An aspartate that begins a run of three acidic residues marks this site on a SnoaL-like protein from Bradyrhizobium. It lies on a strand, near hydrophobic side chains and a helix bearing a lysine and a tyrosine. The binder is an antibody Fv.

The target sequence is MRTLISSASHTAIIALTALVSAAFAQAAGGRGSLVDARAIVAAELAGEKALGPCRIDGEAWMTYPVPADLARKYLGRRTGASPAPPPASPRATIDPRGARPEIFCSNAEHRGRRDAAITALGPGERTTQISLGYTFPAFDAAGRTAIVIVEHDVGTWRREDDGSRVRTSGEMFGAAHVYKKRGRRWTLVADDEVYSGLY

The starting Fv is VH: EVQLVQSGAEVKKPGSSVKVSCKASGYTDTVDPVSWVRQAPGQGLEWMGEIDLYDDTTYYAQKFQGRVTITADESTSTAYMELSSLRSEDTAVYYCARGRKSHKALEYWGQGTLVTVSS VL: NFMLTQPHSVSESPGKTVTISCTRSSGSIRNYNVQWYQQRPGSAPTTVIYRFVIRPSGVPDRFSGSIDSSSNSASLTISGLKTEDEADYYCQSNEGSSSNAVFGGGTKLTVL

Modelled complex:
Amino acid sequence: MRTLISSASHTAIIALTALVSAAFAQAAGGRGSLVDARAIVAAELAGEKALGPCRIDGEAWMTYPVPADLARKYLGRRTGASPAPPPASPRATIDPRGARPEIFCSNAEHRGRRDAAITALGPGERTTQISLGYTFPAFDAAGRTAIVIVEHDVGTWRREDDGSRVRTSGEMFGAAHVYKKRGRRWTLVADDEVYSGLY
Amino acid sequence: EVQLVQSGAEVKKPGSSVKVSCKASGYTDTVDPVSWVRQAPGQGLEWMGEIDLYDDTTYYAQKFQGRVTITADESTSTAYMELSSLRSEDTAVYYCARGRKSHKALEYWGQGTLVTVSS
Amino acid sequence: NFMLTQPHSVSESPGKTVTISCTRSSGSIRNYNVQWYQQRPGSAPTTVIYRFVIRPSGVPDRFSGSIDSSSNSASLTISGLKTEDEADYYCQSNEGSSSNAVFGGGTKLTVL
């Protein structure tokens, strides 16, 4: 039960919804620019305490729509915001000059490294594995407020005395990070929980 | 880099009120909630309430509802907690603390303000 | 309204492992983030674990968090115990809505 929600299944469902919504969202999208989006995502990266090797999918944004209540509270919208199709990949937005290629992995690479780390555990050792997901920013009409949905998928495993490997904890957590434009800078000004799932 | 600096210790008589300030200093990038937690001598931590600085929404622990008022002044980056109808059992160190709303954690703490209630 | 129950005290020798429990009286603990704070005498608390399992930067990796849904509890585990770990430890979680916080009663850890 606890592993029925996978990154691949979640991504596929969101991708299908995003394809149907993309044409619709193009007509209703916000006014933000790619320059603004890069500034926001740079601020995300700078504040990300869980950043590390192989934790971000460089090829696909999360397509999770902003919940209606948060869109109303922060973006002034009556319904949930659907982002316009992203003009660039996460890698091209987050690290356009390739300064930190090591933080990116495909979902399959991440799973392979996780499985290897679990297999390599010695007696009494633990490993914590983290995957990070981001949506492309959703903007208000003025282009001065934006929301990024951030997902943390965190699992911890231990090797038991009998040699078995057991997951000791797991959480998939989604938060809405709210940014406001102040001059040329985008500043994180608030956040709210979107979802949490233990596994 | 972020610091929360609280007002100084106070001695108060029963029945009076106290207002403790908490000023954020350094660069703060967010309007994270400001929470208030007290600790009576030799006792544990007790959450009193908080204010969400995005929209000034306040939340209070049931025990303090009606006696505590939490406010904020954005122009001075200062939050306030006022506790009224003071009793001797309100003698405690009062802390302000901040953290991301989505984490529901108190990541930064002020130095504490001792409030002594005595005749 | 709910309570978080912790043992009043625990003790263990240097180099050993100690586990401090935090049991929630109502509502499933897995639905409400749990934080752990360390408080040394005369000092403000500092965070050692948040969101059940996440260790802030600067906290040694010998500190870890876990939950047990069957006992409706969270645990703080400190391995390789050092004398500097002697402190009071508090768990904290939330009531219903996202804002209302409750602390456990605290656990005094003695390192013998």
């Amino acid at each position: 039960m606890r592993t029925l929600i996978s990154s691949a299944s979640h991504t596929a469902i969101i991708a299908l919804t995003a394809l149907v919504s993309a044409a619709f969202a193009q007509a209703a999208g916000g006014r933000g620019s790619l320059v603004d989006a890069r500034a926001i995502v740079a601020a995300e990266l700078a504040g990300e305490k869980a950043l590390g090797p192989c934790r971000i999918d460089g090829e696909a944004w999360m397509t999770y729509p902003v919940p209606a209540d948060l869109a109303r509270k922060y973006l002034g919208r009556r319904t949930g915001a659907s982002p316009a199709p992203p003009p660039a990949s996460p890698r091209a937005t987050i690290d356009p000059r390739g300064a930190r290629p090591e933080i990116f992995c495909s979902n399959a690479e991440h799973r392979g490294r996780r499985d290897a780390a679990i297999t390599a555990l010695g007696p009494g050792e633990r490993t914590t594995q983290i995957s990070l997901g981001y949506t492309f920013p959703a903007f208000d009409a003025a282009g001065r407020t934006a929301i990024v949905i951030v997902e943390h998928d965190v699992g911890t495993w231990r090797r038991e005395d009998d040699g078995s490997r057991v997951r000791t904890s797991g959480e998939m957590f989604g938060a809405a990070h709210v940014y406001k434009k102040r001059g040329r800078r985008w500043t994180l000004v608030a956040d709210d929980e979107v979802y949490s799932g233990l596994y | 880099e972020v610091q929360l600096v609280q007002s100084g210790a106070e001695v108060k008589k029963p029945g009076s009120s106290v207002k403790v300030s908490c000023k954020a200093s350094g660069y703060t990038d967010t309007v994270d909630p400001v929470s208030w937690v007290r600790q009576a001598p030799g006792q544990g931590l007790e959450w009193m309430g908080e204010i969400d600085l995005y929209d000034d929404t306040t939340y209070y622990a049931q025990k303090f509802q009606g006696r505590v008022t939490i406010t904020a002044d954005e122009s001075t980056s200062t939050a306030y907690m006022e506790l009224s109808s003071l009793r001797s059992e309100d003698t405690a160190v009062y802390y302000c603390a901040r953290g991301r709303k989505s984490h529901k954690a108190l990541e930064y703490w002020g130095q504490g303000t001792l409030v002594t209630v005595s005749s | 309204n709910f309570m978080l129950t912790q043992p009043h005290s625990v003790s263990e020798s240097p180099g050993k492992t100690v586990t401090i429990s935090c049991t929630r009286s109502s509502g499933s603990i897995r639905n409400y983030n749990v934080q752990w704070y360390q408080q040394r005498p005369g000092s403000a608390p500092t965070t050692v674990i948040y969101r059940f399992v996440i260790r802030p930067s600067g906290v040694p990796d010998r500190f870890s968090g876990s939950i047990d849904s069957s006992s409706n509890s969270a645990s703080l585990t400190i391995s390789g115990l050092k004398t500097e770990d002697e402190a009071d430890y508090y768990c904290q979680s939330n009531e219903g809505s996202s804002s209302n916080a409750v602390f456990g009663g605290g656990t005094k850890l003695t390192v013998l």

All structures and outcomes here come from a model that predicts structures, and none has been tested experimentally. Residues are numbered sequentially along each chain, not by an antibody scheme. Each mutant is built from and compared with the reference, the best design so far, which at first is the starting Fv.

The first mutant combines heavy-chain T30->G and D55->E with light-chain R51->M. In CDR-H1, T30 grazes target L188 and V189, and in CDR-H2, D55 just reaches target K73. R51, in CDR-L2, forms a salt bridge with target E171 and rests against F173. The combination is computed to be strongly unfavorable, and no reliable bound structure emerges. Losing the salt bridge is a plausible cause, but any of the substitutions could contribute.

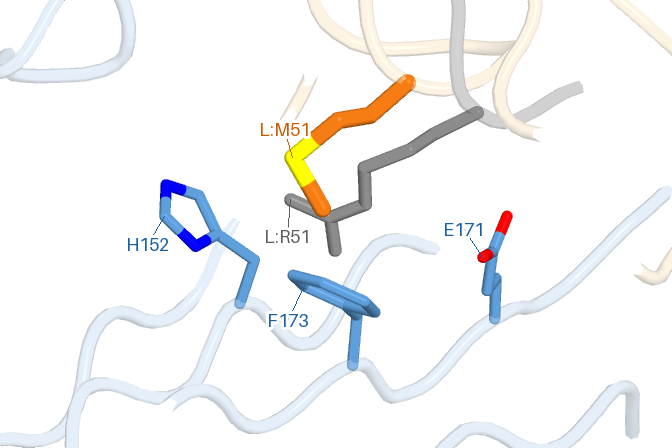
Light-chain R51->M is shown with the old side chain in gray, the new one in orange, and target H152, E171 and F173 in blue. Throughout, dashed lines are the polar contacts of just the one model drawn; the text counts only contacts that most of the models share.

Next come heavy-chain T30->E and K101->Y with light-chain V53->H. T30 lightly contacts target L188 and V189, while V53 in CDR-L2 has no lasting partner. K101, in CDR-H3, pairs with target D192 and makes a backbone hydrogen bond to D191, though it lies near the like-charged target K73. This set is computed to be highly unfavorable. The complex cannot be placed with confidence. Removing a positive charge and adding a negative one may suit the acidic strand poorly, although the effects cannot be separated.

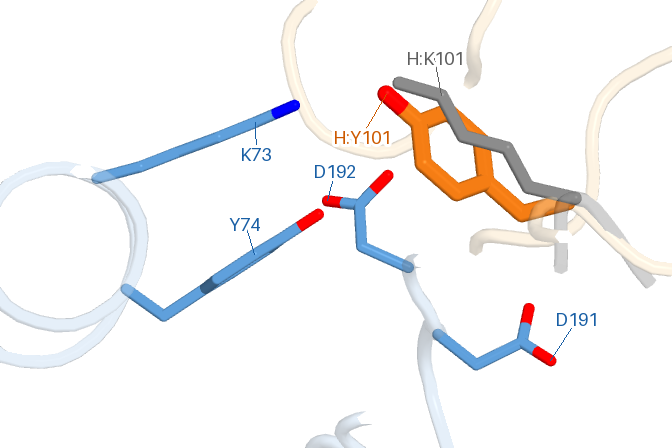
Heavy-chain K101->Y is laid onto the reference pose beside target K73, Y74, D191 and D192.

Heavy-chain D55->T changes only the aspartate at the fringe of target K73. The computed effect is very unfavorable, leaving no dependable pose. A negative charge near that lysine may help, but so faint a contact does not explain so large a loss.

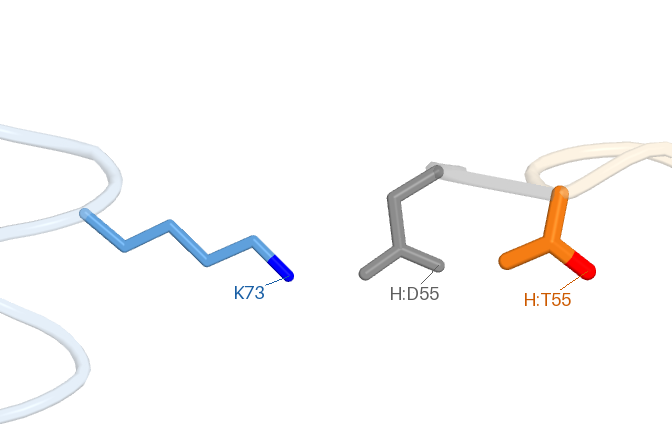
Heavy-chain D55->T appears beside target K73.

Light-chain P56->S replaces a CDR-L2 proline that makes no consistent contact with the target. It is computed to be favorable, and this mutant becomes the reference. The serine has no regular partner either, so contacts do not explain the gain. Releasing proline's backbone constraint might let the loop settle differently.

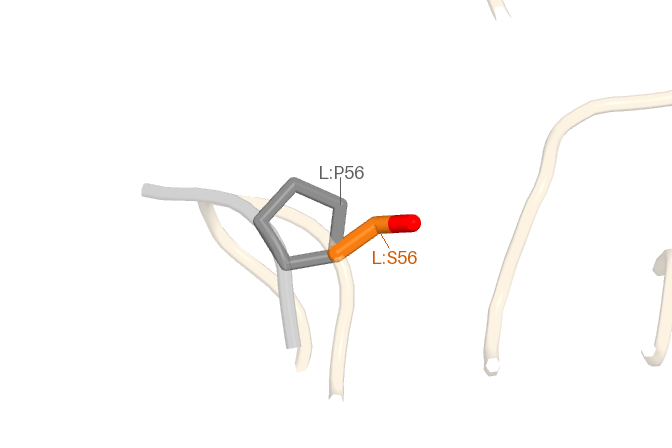
Light-chain P56->S is shown with no target residue near enough to draw.

In the same loop, light-chain F52->N exchanges a ring lying against target L198 for a small amide. The change is computed to be about neutral and is not kept. N52 has no persistent contact, and the heavy chain rearranges: its V31 loses a backbone hydrogen bond to target V189 and its D52 loses a salt bridge to target K73, while packing appears at target L188, V189 and K49. These shifts may offset one another.

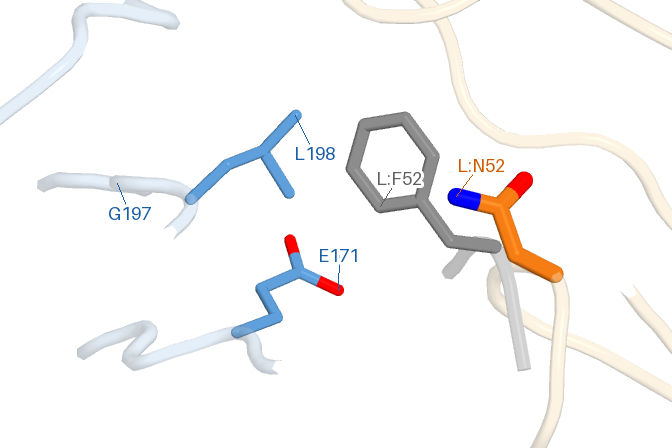
Light-chain F52->N is drawn with target E171, G197 and L198.

Heavy-chain K104->E reverses the charge of a CDR-H3 lysine that forms a salt bridge with target E193. The reversal is computed to be strongly unfavorable. No trustworthy pose remains, probably because an attraction gives way to repulsion from the acidic strand.

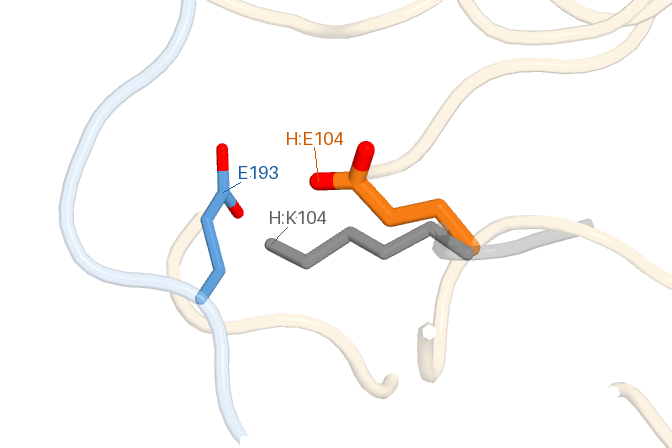
Heavy-chain K104->E is laid onto the reference pose next to target E193.

Another mutant joins heavy-chain S102->H to light-chain N33->S and F52->Y. S102, in CDR-H3, hydrogen-bonds to target D191 and sits against D191 and D192. N33, in CDR-L1, skims target E171, F173, E193 and S196, and F52 leans on target L198. Together they are computed to be favorable, and all three enter the reference. H102 keeps the hydrogen bonding and adds packing against target F173 and A175. S33 only brushes target E171, while Y52 spans target E171 and L198. Elsewhere, heavy-chain V31 loses its backbone hydrogen bond and heavy-chain D52 its salt bridge. Broader packing may account for the gain, but this mutant cannot show which substitution supplies it.

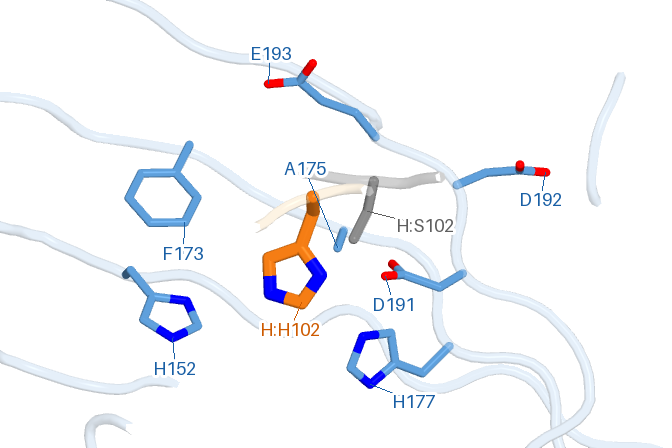
Heavy-chain S102->H is shown among target H152, F173, A175, H177, D191, D192 and E193.

Light-chain Y52->A trims the side chain touching target E171 and L198 to a methyl group. The result is computed to be very unfavorable, with no well-defined complex. The ring seems important in this reference. Since asparagine is tolerated here in the earlier background, its importance probably depends on the surrounding residues.

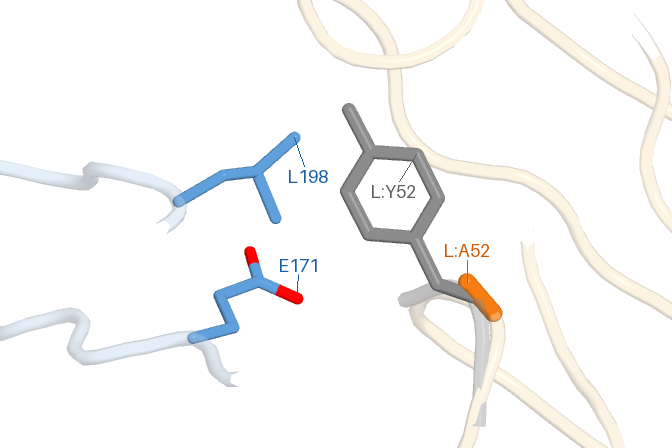
Light-chain Y52->A appears with target E171 and L198.

Three light-chain substitutions follow together: R30->V, Y52->V and I54->L. R30, in CDR-L1, lies against target L198, Y52 against target E171 and L198, and I54, in CDR-L2, against target V154 and F173. The trio is computed to be strongly unfavorable. L54 retains its partners and adds target I130, but V30 scarcely reaches L198 and V52 loses regular contact. The short valines likely leave that patch poorly covered, though neither is tested alone.

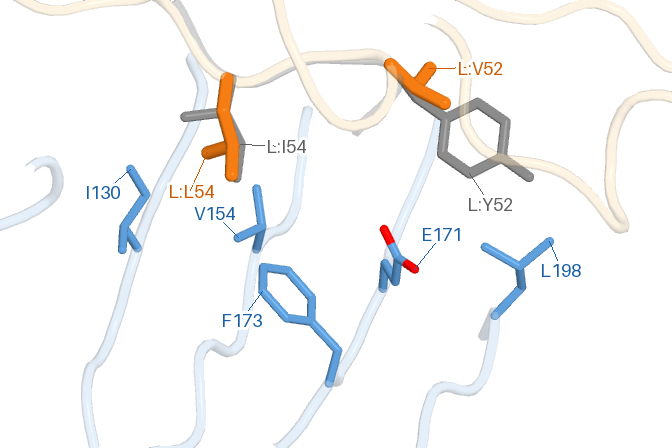
Light-chain I54->L and Y52->V are drawn with target I130, V154, E171, F173 and L198.

Heavy-chain H102->Y enlarges the ring that contacts target F173 and A175 and hydrogen-bonds to D191. This is computed to be unfavorable. Yet the tyrosine reaches further, hydrogen-bonding to target E48 and adding packing against V150, H152 and H177. Its hydrogen bonding to D191 is now through the backbone only. That loss, or the extra bulk, may outweigh the new contacts: touching more of the target need not improve a design.

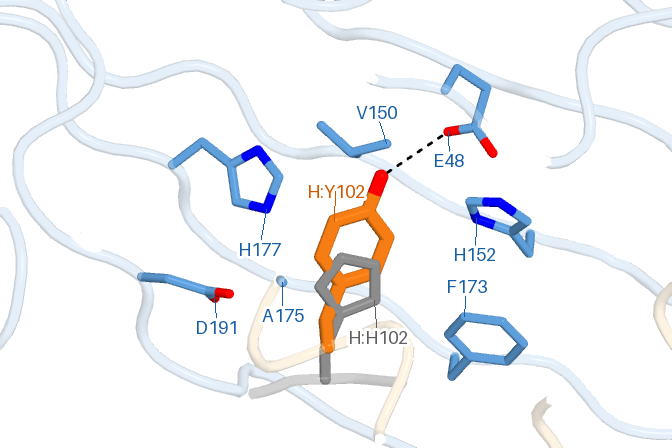
Heavy-chain H102->Y is shown among target E48, V150, H152, F173, A175, H177 and D191.

Light-chain R51->P replaces an arginine that now forms salt bridges with target E171 and E193 while resting on F173. The computed outcome is highly unfavorable, and the binding arrangement becomes uncertain. Proline offers neither charge nor reach, and it may also distort the loop.

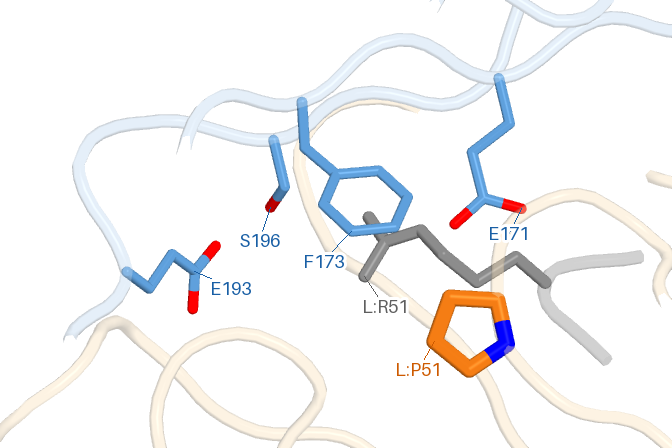
Light-chain R51->P appears with target E171, F173, E193 and S196.

Heavy-chain H102->S puts the starting serine back where histidine contacts target F173, A175 and D191. It is computed to be favorable and is carried into the reference. Serine gives up the ring's packing but hydrogen-bonds to D191 through both side chain and backbone. Light-chain I67 gains contact with target L198, while heavy-chain K101 loses its backbone bond to D191. A small polar residue appears to fit best here, which suggests that the earlier triple mutant owes its gain to light-chain N33->S, F52->Y or both.

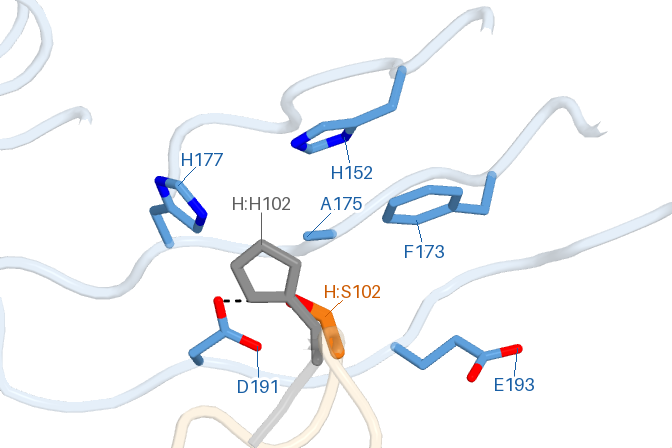
Heavy-chain H102->S is drawn with target H152, F173, A175, H177, D191 and E193.

Light-chain R51->Y puts an aromatic ring in place of the arginine that engages target E171, E193 and F173. The exchange is computed to be strongly unfavorable. Tyrosine lies against target E171, F173 and S196 but cannot form salt bridges, and light-chain Y52 loses touch with E171. Taken with the methionine and proline mutants, this points to a need for positive charge.

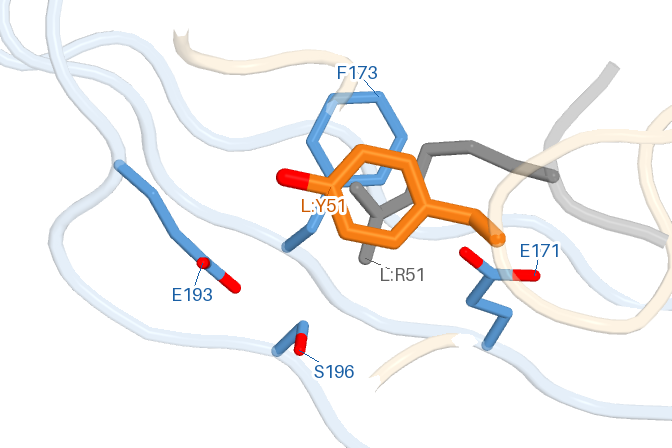
Light-chain R51->Y is shown beside target E171, F173, E193 and S196.

Heavy-chain R100->L and Y108->N, both in CDR-H3, come with light-chain I54->T. R100 sits against target D191, Y108 has no regular target partner, and I54 covers target V154 and F173. This mutant is computed to be unfavorable. L100 still meets D191 and N108 remains unengaged, but T54 only grazes V154. Lost charge near the acidic strand and thinner hydrophobic packing are both possible causes.

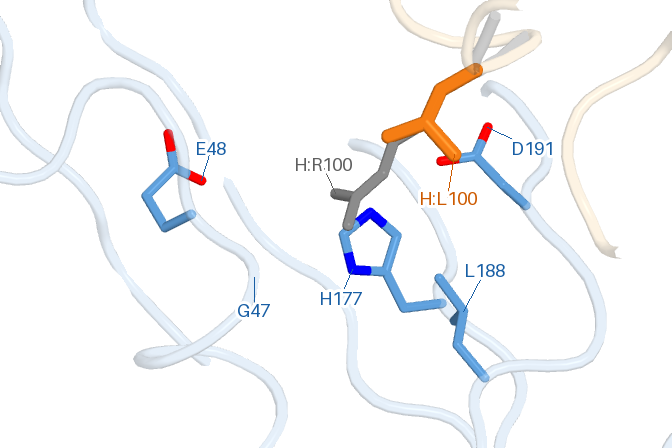
Heavy-chain R100->L appears with target G47, E48, H177, L188 and D191.

Heavy-chain H103->L, together with light-chain N31->S and S56->F, alters positions in CDR-H3, CDR-L1 and CDR-L2 that lack sustained target contact. The computed result is essentially unchanged, so the reference stays. L103 just reaches target F173, the other two remain unengaged, and heavy-chain K101 regains its backbone bond to target D191. These peripheral positions seem tolerant, at least in this combination.

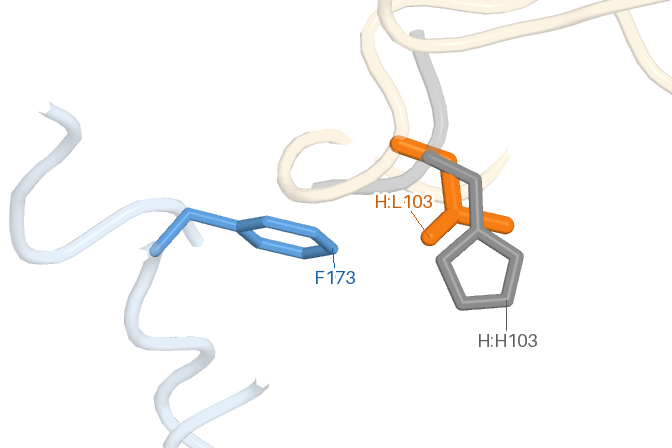
Heavy-chain H103->L is drawn next to target F173.

Heavy-chain R100->N shortens and neutralizes the side chain lying against target D191. It is computed to be very unfavorable. Asparagine still touches D191, but heavy-chain S102 loses its backbone hydrogen bond to that aspartate. Arginine may both complement the local charge and help position the loop, a reading consistent with the leucine-containing mutant.

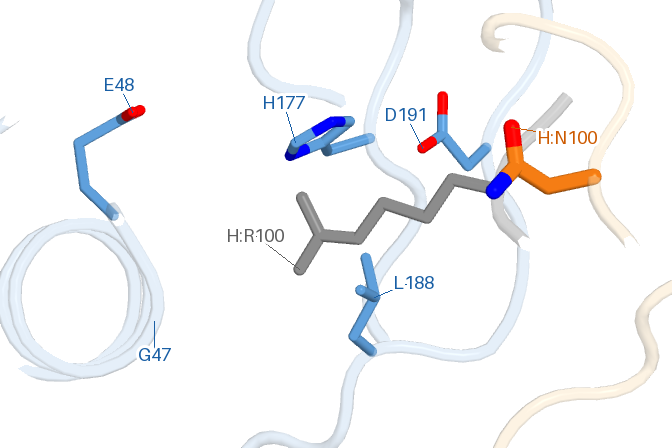
Heavy-chain R100->N is shown with target G47, E48, H177, L188 and D191.

The best design overall carries light-chain N33->S, F52->Y and P56->S with the starting heavy chain. It is computed to be far more favorable than the start, and its interface is predicted with confidence.

Its sequence is VH: EVQLVQSGAEVKKPGSSVKVSCKASGYTDTVDPVSWVRQAPGQGLEWMGEIDLYDDTTYYAQKFQGRVTITADESTSTAYMELSSLRSEDTAVYYCARGRKSHKALEYWGQGTLVTVSS VL: NFMLTQPHSVSESPGKTVTISCTRSSGSIRNYSVQWYQQRPGSAPTTVIYRYVIRSSGVPDRFSGSIDSSSNSASLTISGLKTEDEADYYCQSNEGSSSNAVFGGGTKLTVL

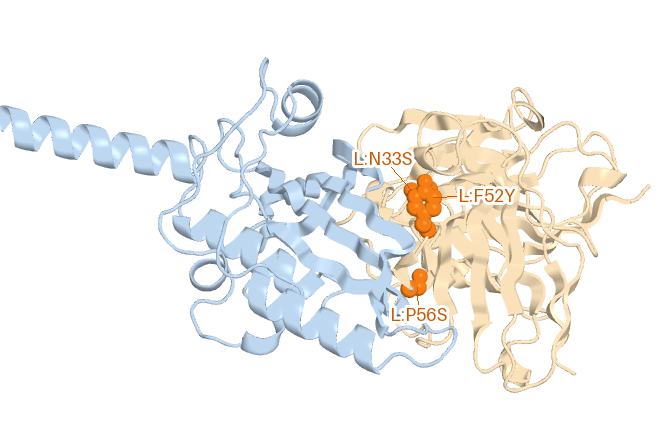
The final complex shows the target in pale blue and the binder in pale orange, with side chains that differ from the start as orange spheres.

The predictions favor a binder that meets this target's acidic strands with positive charge. Light-chain R51 pairs with target E171 and E193, heavy-chain K104 pairs with target E193, and heavy-chain R100 and K101 lie against target D191 and D192, although K101 is never tested alone. At heavy-chain position 102, a small hydrogen-bonding serine is preferred to histidine, and histidine to tyrosine.

Around these charges, the modelled interface uses aromatic and hydrophobic packing. Light-chain Y52 covers target E171 and L198, with light-chain R30 and framework I67 also on L198, and light-chain I54 covers target V154 and F173. Heavy-chain V31 and Y54 meet target V189 and A190, and heavy-chain D52 pairs with target K73, but these three binder positions are not varied. Aspartate at heavy-chain 55 and serine at light-chain 56 are favored over threonine and proline respectively, for reasons the contacts leave open. The predictions argue against neutralizing or reversing the basic residues facing the acidic strands, shrinking light-chain Y52 in this setting, or adding bulk at heavy-chain 102 merely to gain contacts.